Client: My target is an aralkylamine N-acetyltransferase from Pristionchus: MDRVTPSFATDTDIPEIWDFMSGDFLENESLNGALQMKKEESRVLFFYLIRKGVSSGTSVLLKNEKGTIVGLRLSSFLDRDGETESDENEENLQFSQKAETIDGLLSVLGEARWDRIPREVSRCFYILVISVHSAYTRRGLGKVLLEFGMDRVREAGATGILSEATALKSQALFAKHGYRILKEVKHADHVDKDGKRIFTCTDGTNCAQLVFRYIDKEID

The starting design is an 86-residue minibinder: GEELSLEEILREVLENFDVDNVLNRKHAMAMLAADDNEDADTPDGRELDRLEAELQELRAAGDEAGYDRVYAELQALLDRMRRKRR

The predicted pose of the binder on its target:
């Protein structure tokens, strides 16, 4: 059994992160699968997520003994009053039509999100991507990705954790670890201008969820 | 094609600027955390696995009423599992 070691991502990891994202993640993520998104169609979206995550200093890679990435968490921060801090490059990105379709669903989840987050939380740790390679599942690695590196997150002043759970399995992981659902968008209610359903996932996923928990406050 | 260098990758992202595509990139996607189901050998973990498999089958069969019923059972299970961690 391979030993798996967590570490913080740096800029030198970006090519290998892209290989993971454009391979196992693209093939197995529920929304990408529903749209049959191709590697070329994912490029701008995925590099946006990778660049944003690595630049925060909080993203984590899981590597096996050969140094191959077998899981990752790409993460950043959101500030209650910080909506104007977007990187100028982010403002001008041109996503493919399928990437824009995914972004549209996530935008509905994100509407007025600070009204749903407890008032005392002014900064959230924001999970952009969390994924474990399909050959490495059921080994506790999801928990490692949720928990590793939290001292760095606390030092940055975050007191809550926020994410958009797009797949049934990630929704279950978050639920088991005490996250609560702040908003849910059912795929059946997410339709185009002609009333046609936009997403039908083959893995049983039927919704996207905005999920939250406090960093240090157990609900117990 | 060929693998791109880091500089080429970053340049390609920047060259995809579009004036009309402003400021709607505030989101993420959490997916296939595959879990590590440390509960896999428990009744709840086995039931979770069973319900997920059943949802896939019902979706493939087009059985929407069955899907909705099983989905509600799955949500009740997840709520129960969250409470046990308290």

How does it sit on the target?

Consultant: Binder residues 25 to 36 form an extended segment whose backbone hydrogen-bonds with target L128, I130, E164 and T166. The binder's first helix rests on target F47, its third forms salt bridges with target R138 and K169, and its fourth lies along target L168, A172 and K176. These structures and the effects on binding, however plausible, are predictions rather than measurements.

Client: Call the best design so far the parent, and compare each trial with it. What does N16F/R25Y do?

Consultant: Binder N16 has no lasting target contact, while loop residue R25 meets target Y48 and F95 and forms salt bridges with E100 and D103. Predicted affinity is about unchanged, so the parent stays. In a shifted pose, Y25 lies against target Y48 and L93, and F16 grazes V44 and L93. New contacts may offset the lost salt bridges, but the edits cannot be judged separately.

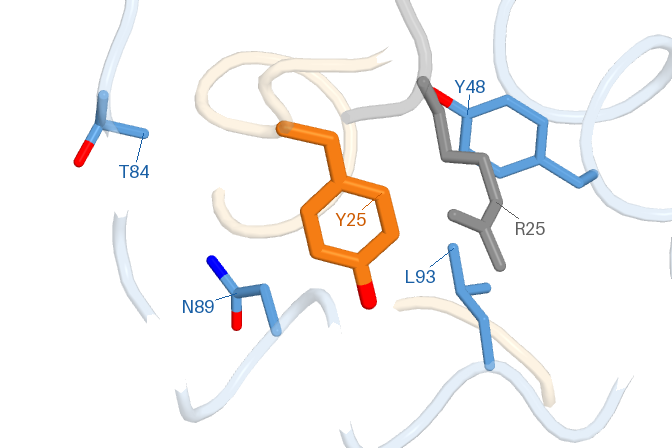
R25Y is shown with the old side chain gray, the new one orange, and target Y48, T84, N89 and L93 blue. Dashes in these pictures mark polar contacts in a single prediction; a bond that most other predictions lack is treated as absent in the text.

Client: And L55A, in the third helix?

Consultant: L55 only brushes target L168. The edit is predicted to destabilize the complex and is dropped. The variant cannot be placed reliably, so contacts offer no explanation.

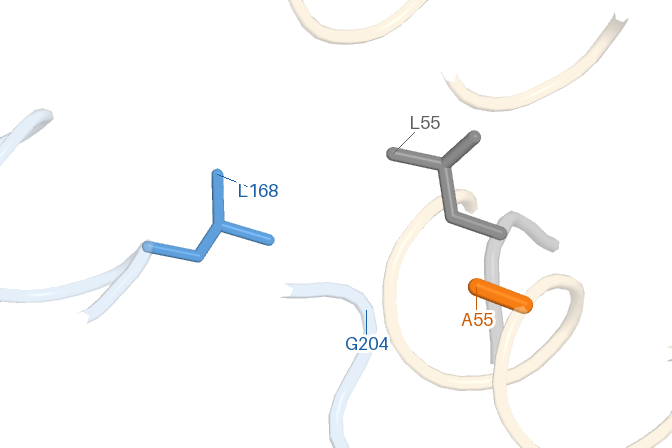
L55A is shown beside target L168 and G204.

Client: What about R82P, in the fourth helix?

Consultant: R82 lightly touches target A175, G178 and Y179. Predicted affinity falls, and the parent stays. The binding geometry is uncertain, but proline lacks the backbone NH that helices rely on and may distort this one.

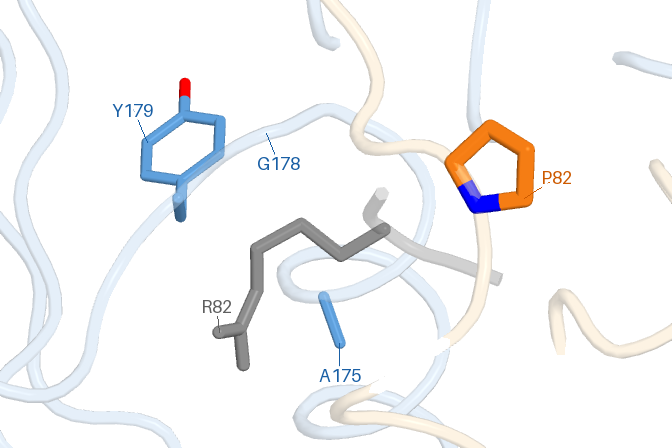
R82P appears with target A175, G178 and Y179.

Client: How does N37Q fare?

Consultant: N37, in a binder loop, skims target R138 and K176. The edit is computed to be unfavorable and is set aside. With no dependable pose, the cost of one extra methylene goes unexplained.

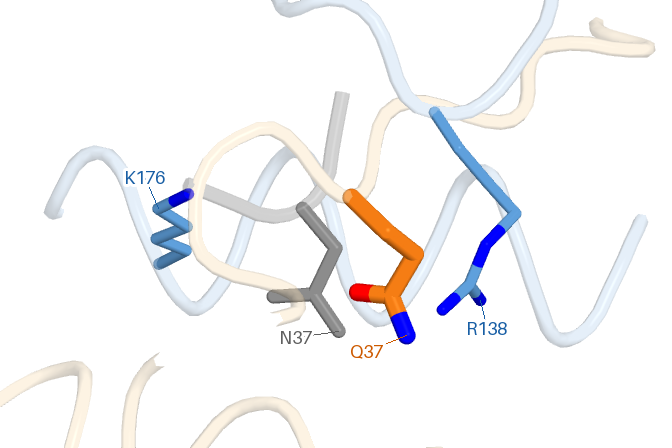
N37Q is drawn with target R138 and K176.

Client: And Q56Y?

Consultant: From the third helix, Q56 rests against target D203 and hydrogen-bonds to its backbone. Predicted affinity falls, so glutamine stays. No trustworthy pose emerges; perhaps the rigid ring cannot reproduce that bond.

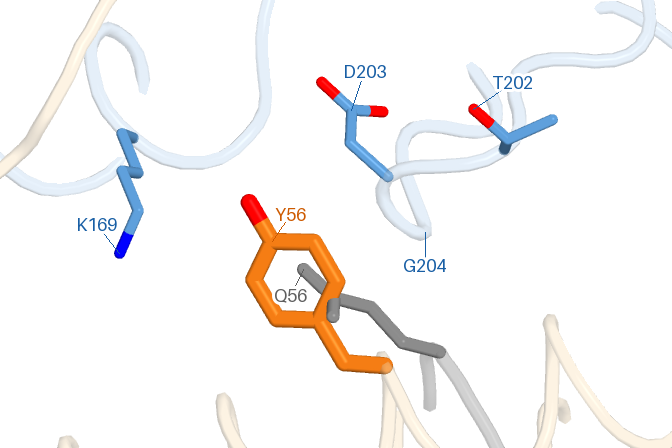
Q56Y is shown near target K169, T202, D203 and G204.

Client: What happens with M29F, in the extended segment?

Consultant: M29 nestles among target F25, E29, L45 and I102, pairing its backbone with L128. The edit is computed to be roughly neutral and is not kept. F29 trades those contacts for target L106, while binder E38 gains a salt bridge to target K176, which may help compensate.

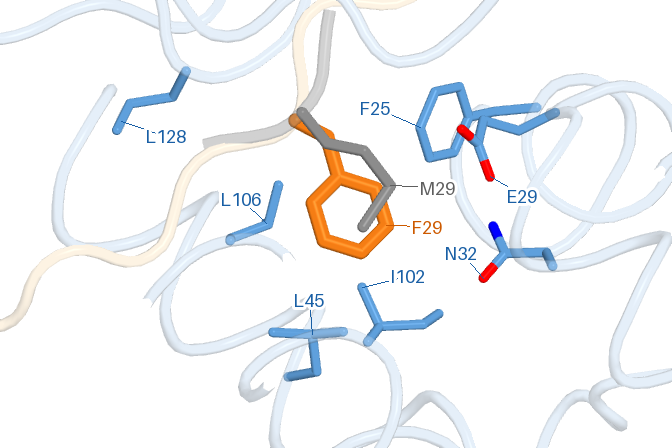
M29F appears among target residues including F25, L45, I102 and L106.

Client: What about L32S/L74W?

Consultant: L32, on the binder's strand, contacts target N28 and K169; L74, on the fourth helix, contacts target L168. Predicted affinity rises greatly, making this the new parent. The pose shifts, S32 hydrogen-bonds with target T166 and S170, and W74 covers target L168 and A172. The first helix also gains contacts with target P15, W18 and K39. A small hydroxyl plausibly suits the polar spot and a broad ring the nonpolar one, but neither edit can be credited alone.

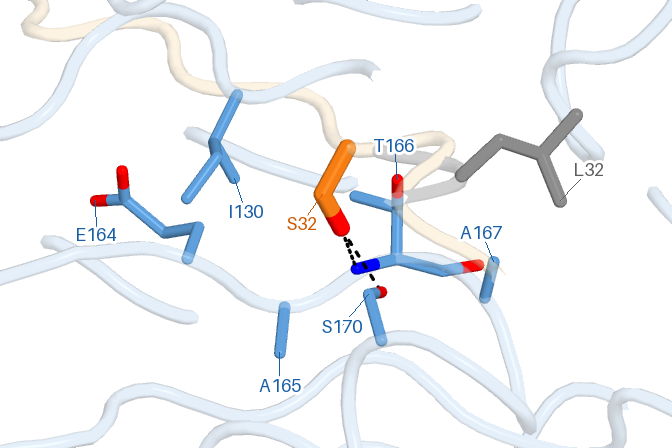
L32S is drawn with target residues including I130, T166 and S170.

Client: On that parent, what does E2R do?

Consultant: E2, near the binder's N-terminus, just reaches target E40. Predicted affinity holds about level, and the parent stays. R2 finds no steady partner, probably leaving its charge with little influence.

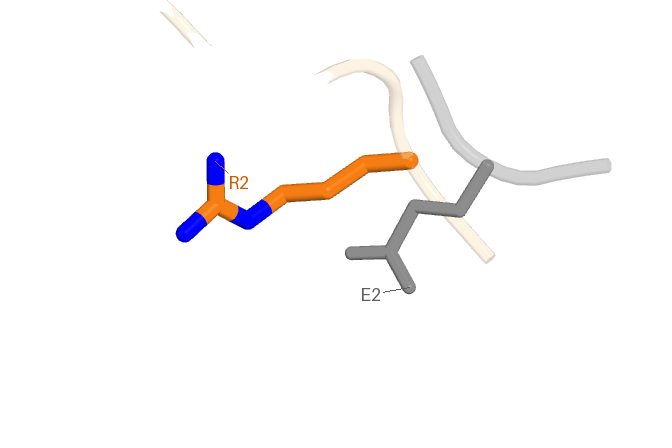
E2R is shown with no target residue close enough to draw.

Client: And L6R, in the first helix?

Consultant: L6 leans on target P15. The edit is predicted to stabilize the complex and is carried forward. R6 retains that contact and adds a salt bridge to target E16, suggesting that its aliphatic stem replaces leucine while its tip supplies a matching charge.

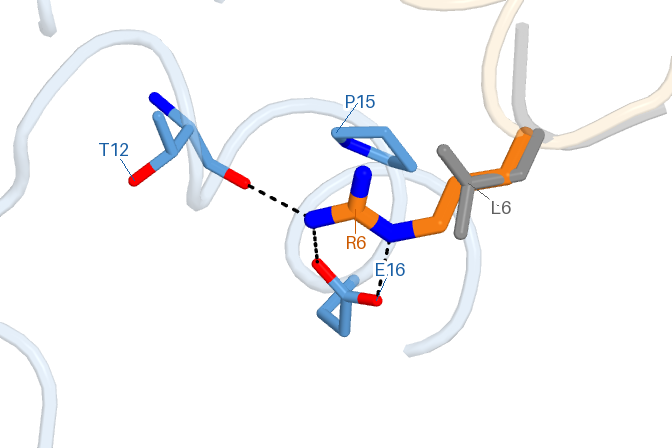
L6R appears beside target T12, P15 and E16.

Client: How about R59S, in the third helix?

Consultant: R59 hydrogen-bonds to the backbone of target T205 and lies near target R197. The edit is computed to be favorable and joins the parent. S59 makes only glancing contact with target C201 and G204, so the likely benefit is relief of repulsion between the two arginines.

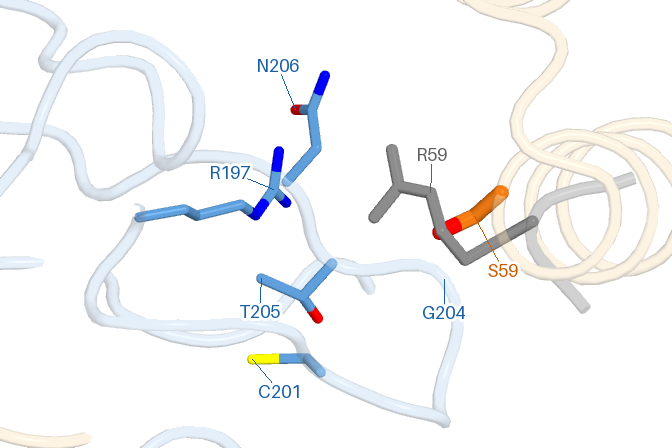
R59S is shown with target R197, C201, G204, T205 and N206.

Client: What does M29Y do?

Consultant: In this parent, M29 sits against target L45, F95, D103 and L106. Predicted affinity hardly moves, so methionine stays. Y29 contacts target L45, L49, I102 and L106, while binder A33 loses backbone hydrogen bonds. This largely hydrophobic pocket seems to accept a ring without net gain.

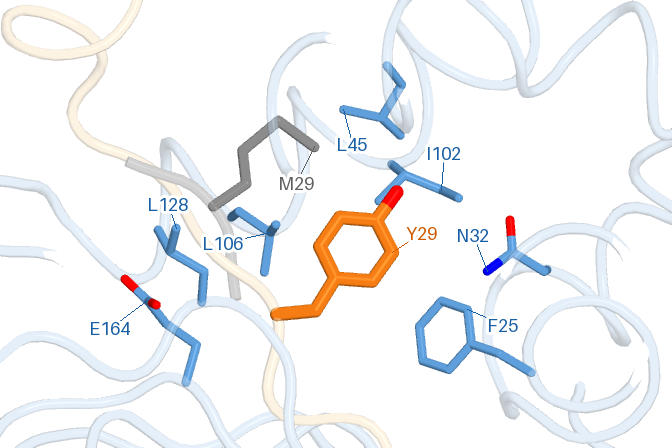
M29Y is drawn among target residues including L45, I102 and L106.

Client: And S32D/L55Y?

Consultant: S32 hydrogen-bonds with target T166 and S170, and L55 now rests on target L168. The pair is predicted to destabilize the complex severely and is dropped. Yet D32 keeps those bonds and adds contacts with target I130, A165 and A167, and Y55 still meets L168. Burying a carboxylate could be costly, as could fitting a larger ring, but the contacts do not settle which edit is responsible.

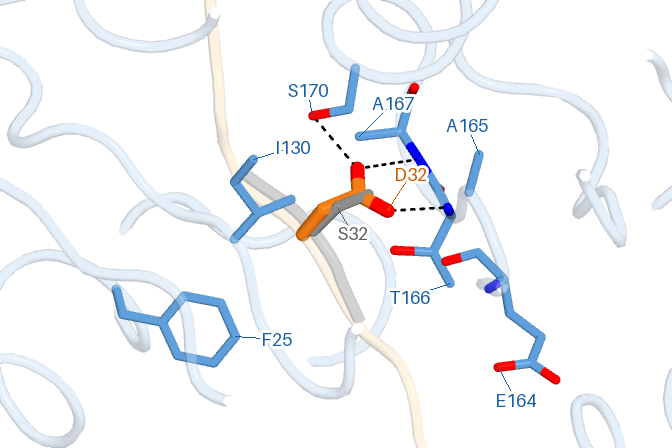
S32D appears with target residues including I130, E164, T166 and S170.

Client: What about F17Y, just after the first helix?

Consultant: F17 lies among target V44, F47, Y48, R51 and L93. The edit is computed to be about neutral, leaving the parent in place. Y17 has the same partners, so the shared ring probably does the work.

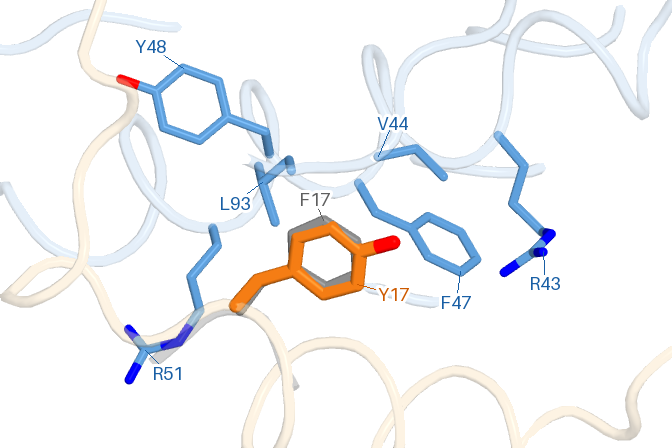
F17Y is shown amid target R43, V44, F47, Y48, R51 and L93.

Client: How does I9R fare?

Consultant: I9, in the first helix, fits against target P15, W18 and F47. Predicted affinity falls, and isoleucine stays. R9 exchanges those contacts for a salt bridge to target D19, and binder L14 loses hold of target D11 and I14. The charge pair apparently cannot repay the lost packing.

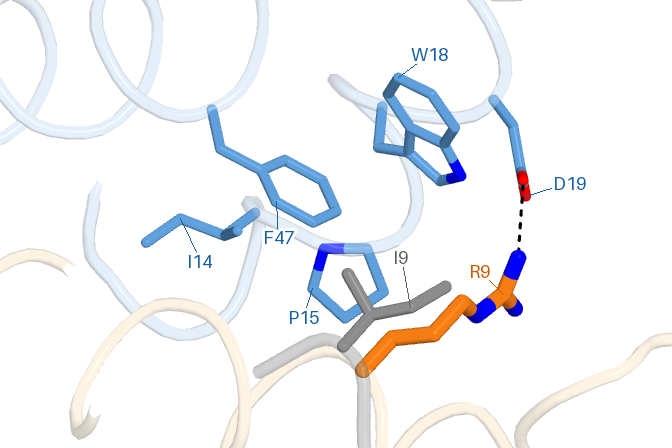
I9R is drawn with target I14, P15, W18, D19 and F47.

Client: And L23F, in the second helix?

Consultant: L23 scarcely reaches target K52. Predicted affinity is much the same, so the edit is not kept. F23 meets target Y48 and L93, but binder H27 loses its hydrogen bond to target S107, and binder M29 its contact with target F95. Gains and losses may cancel.

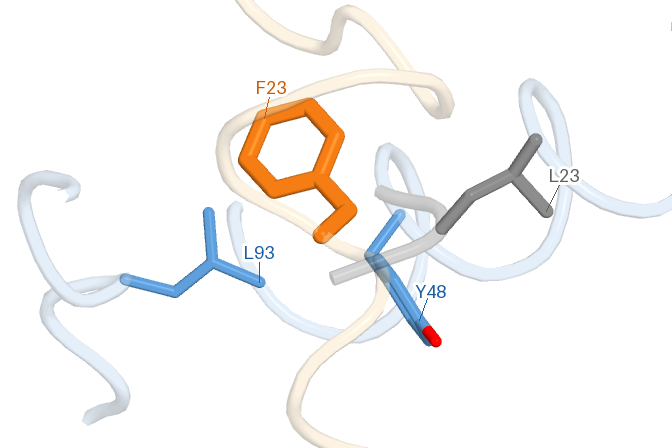
L23F appears next to target Y48 and L93.

Client: What happens with L78Y?

Consultant: L78, in the fourth helix, presses against target A172, A175 and K176. The edit is computed to be strongly unfavorable and is dropped. Y78 loses A175, and binder A30 and A34 lose hydrogen bonds to target E164 and S170. Tyrosine may be too bulky between these helices, disturbing the extended segment as well.

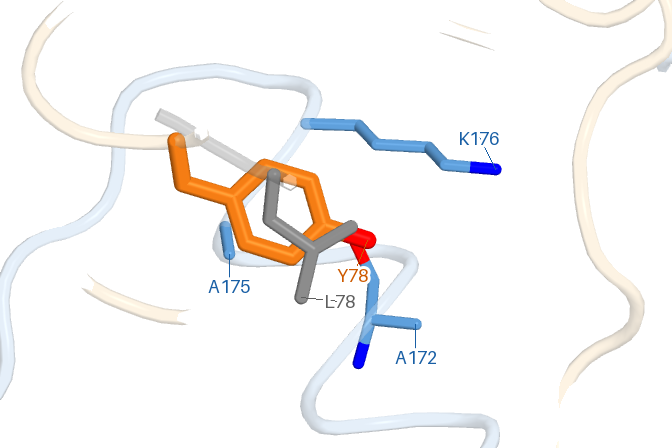
L78Y is shown against target A172, A175 and K176.

Client: Which design comes out best overall?

Consultant: The one carrying L6R/L32S/R59S/L74W. Its predicted affinity is far above the starting design's, and its interface is modelled with confidence. Its sequence is: GEELSREEILREVLENFDVDNVLNRKHAMAMSAADDNEDADTPDGRELDRLEAELQELSAAGDEAGYDRVYAEWQALLDRMRRKRR

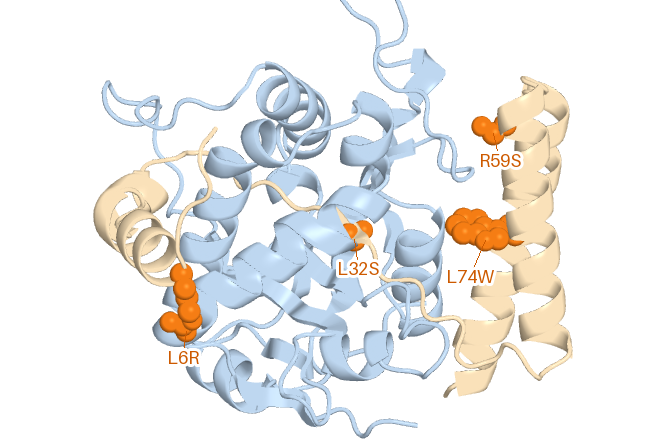
The whole final complex is shown with the target pale blue, the binder pale orange, and side chains that differ from the start as orange spheres.

Client: So what does this target want from a binder?

Consultant: The predictions favor an extended segment held by backbone hydrogen bonds, with helices gripping on either side. In the best design, binder M31 and A33 pair with the target strand from L128 to V132, and M31 fills the spot by target F25, L45 and I102 that M29 first held. Small, polar S32 facing target T166 and S170 is favored together with broad W74 over target L168 and A172.

Around the first helix, they favor hydrophobic I9 against target W18 and F47, and arginine at 6 beside target E16. Either phenylalanine or tyrosine serves at binder 17, and methionine or an aromatic ring at 29. In the later helices, they favor leucine at 55 and 78, glutamine at 56, and small, neutral serine at 59.

They argue against positive charge near target R197, trading the packing at binder 9 for a salt bridge, tyrosine at 56 or 78, proline at 82, and the S32D/L55Y combination. Light contact does not make a position free to change, since L55A and N37Q both lower predicted affinity.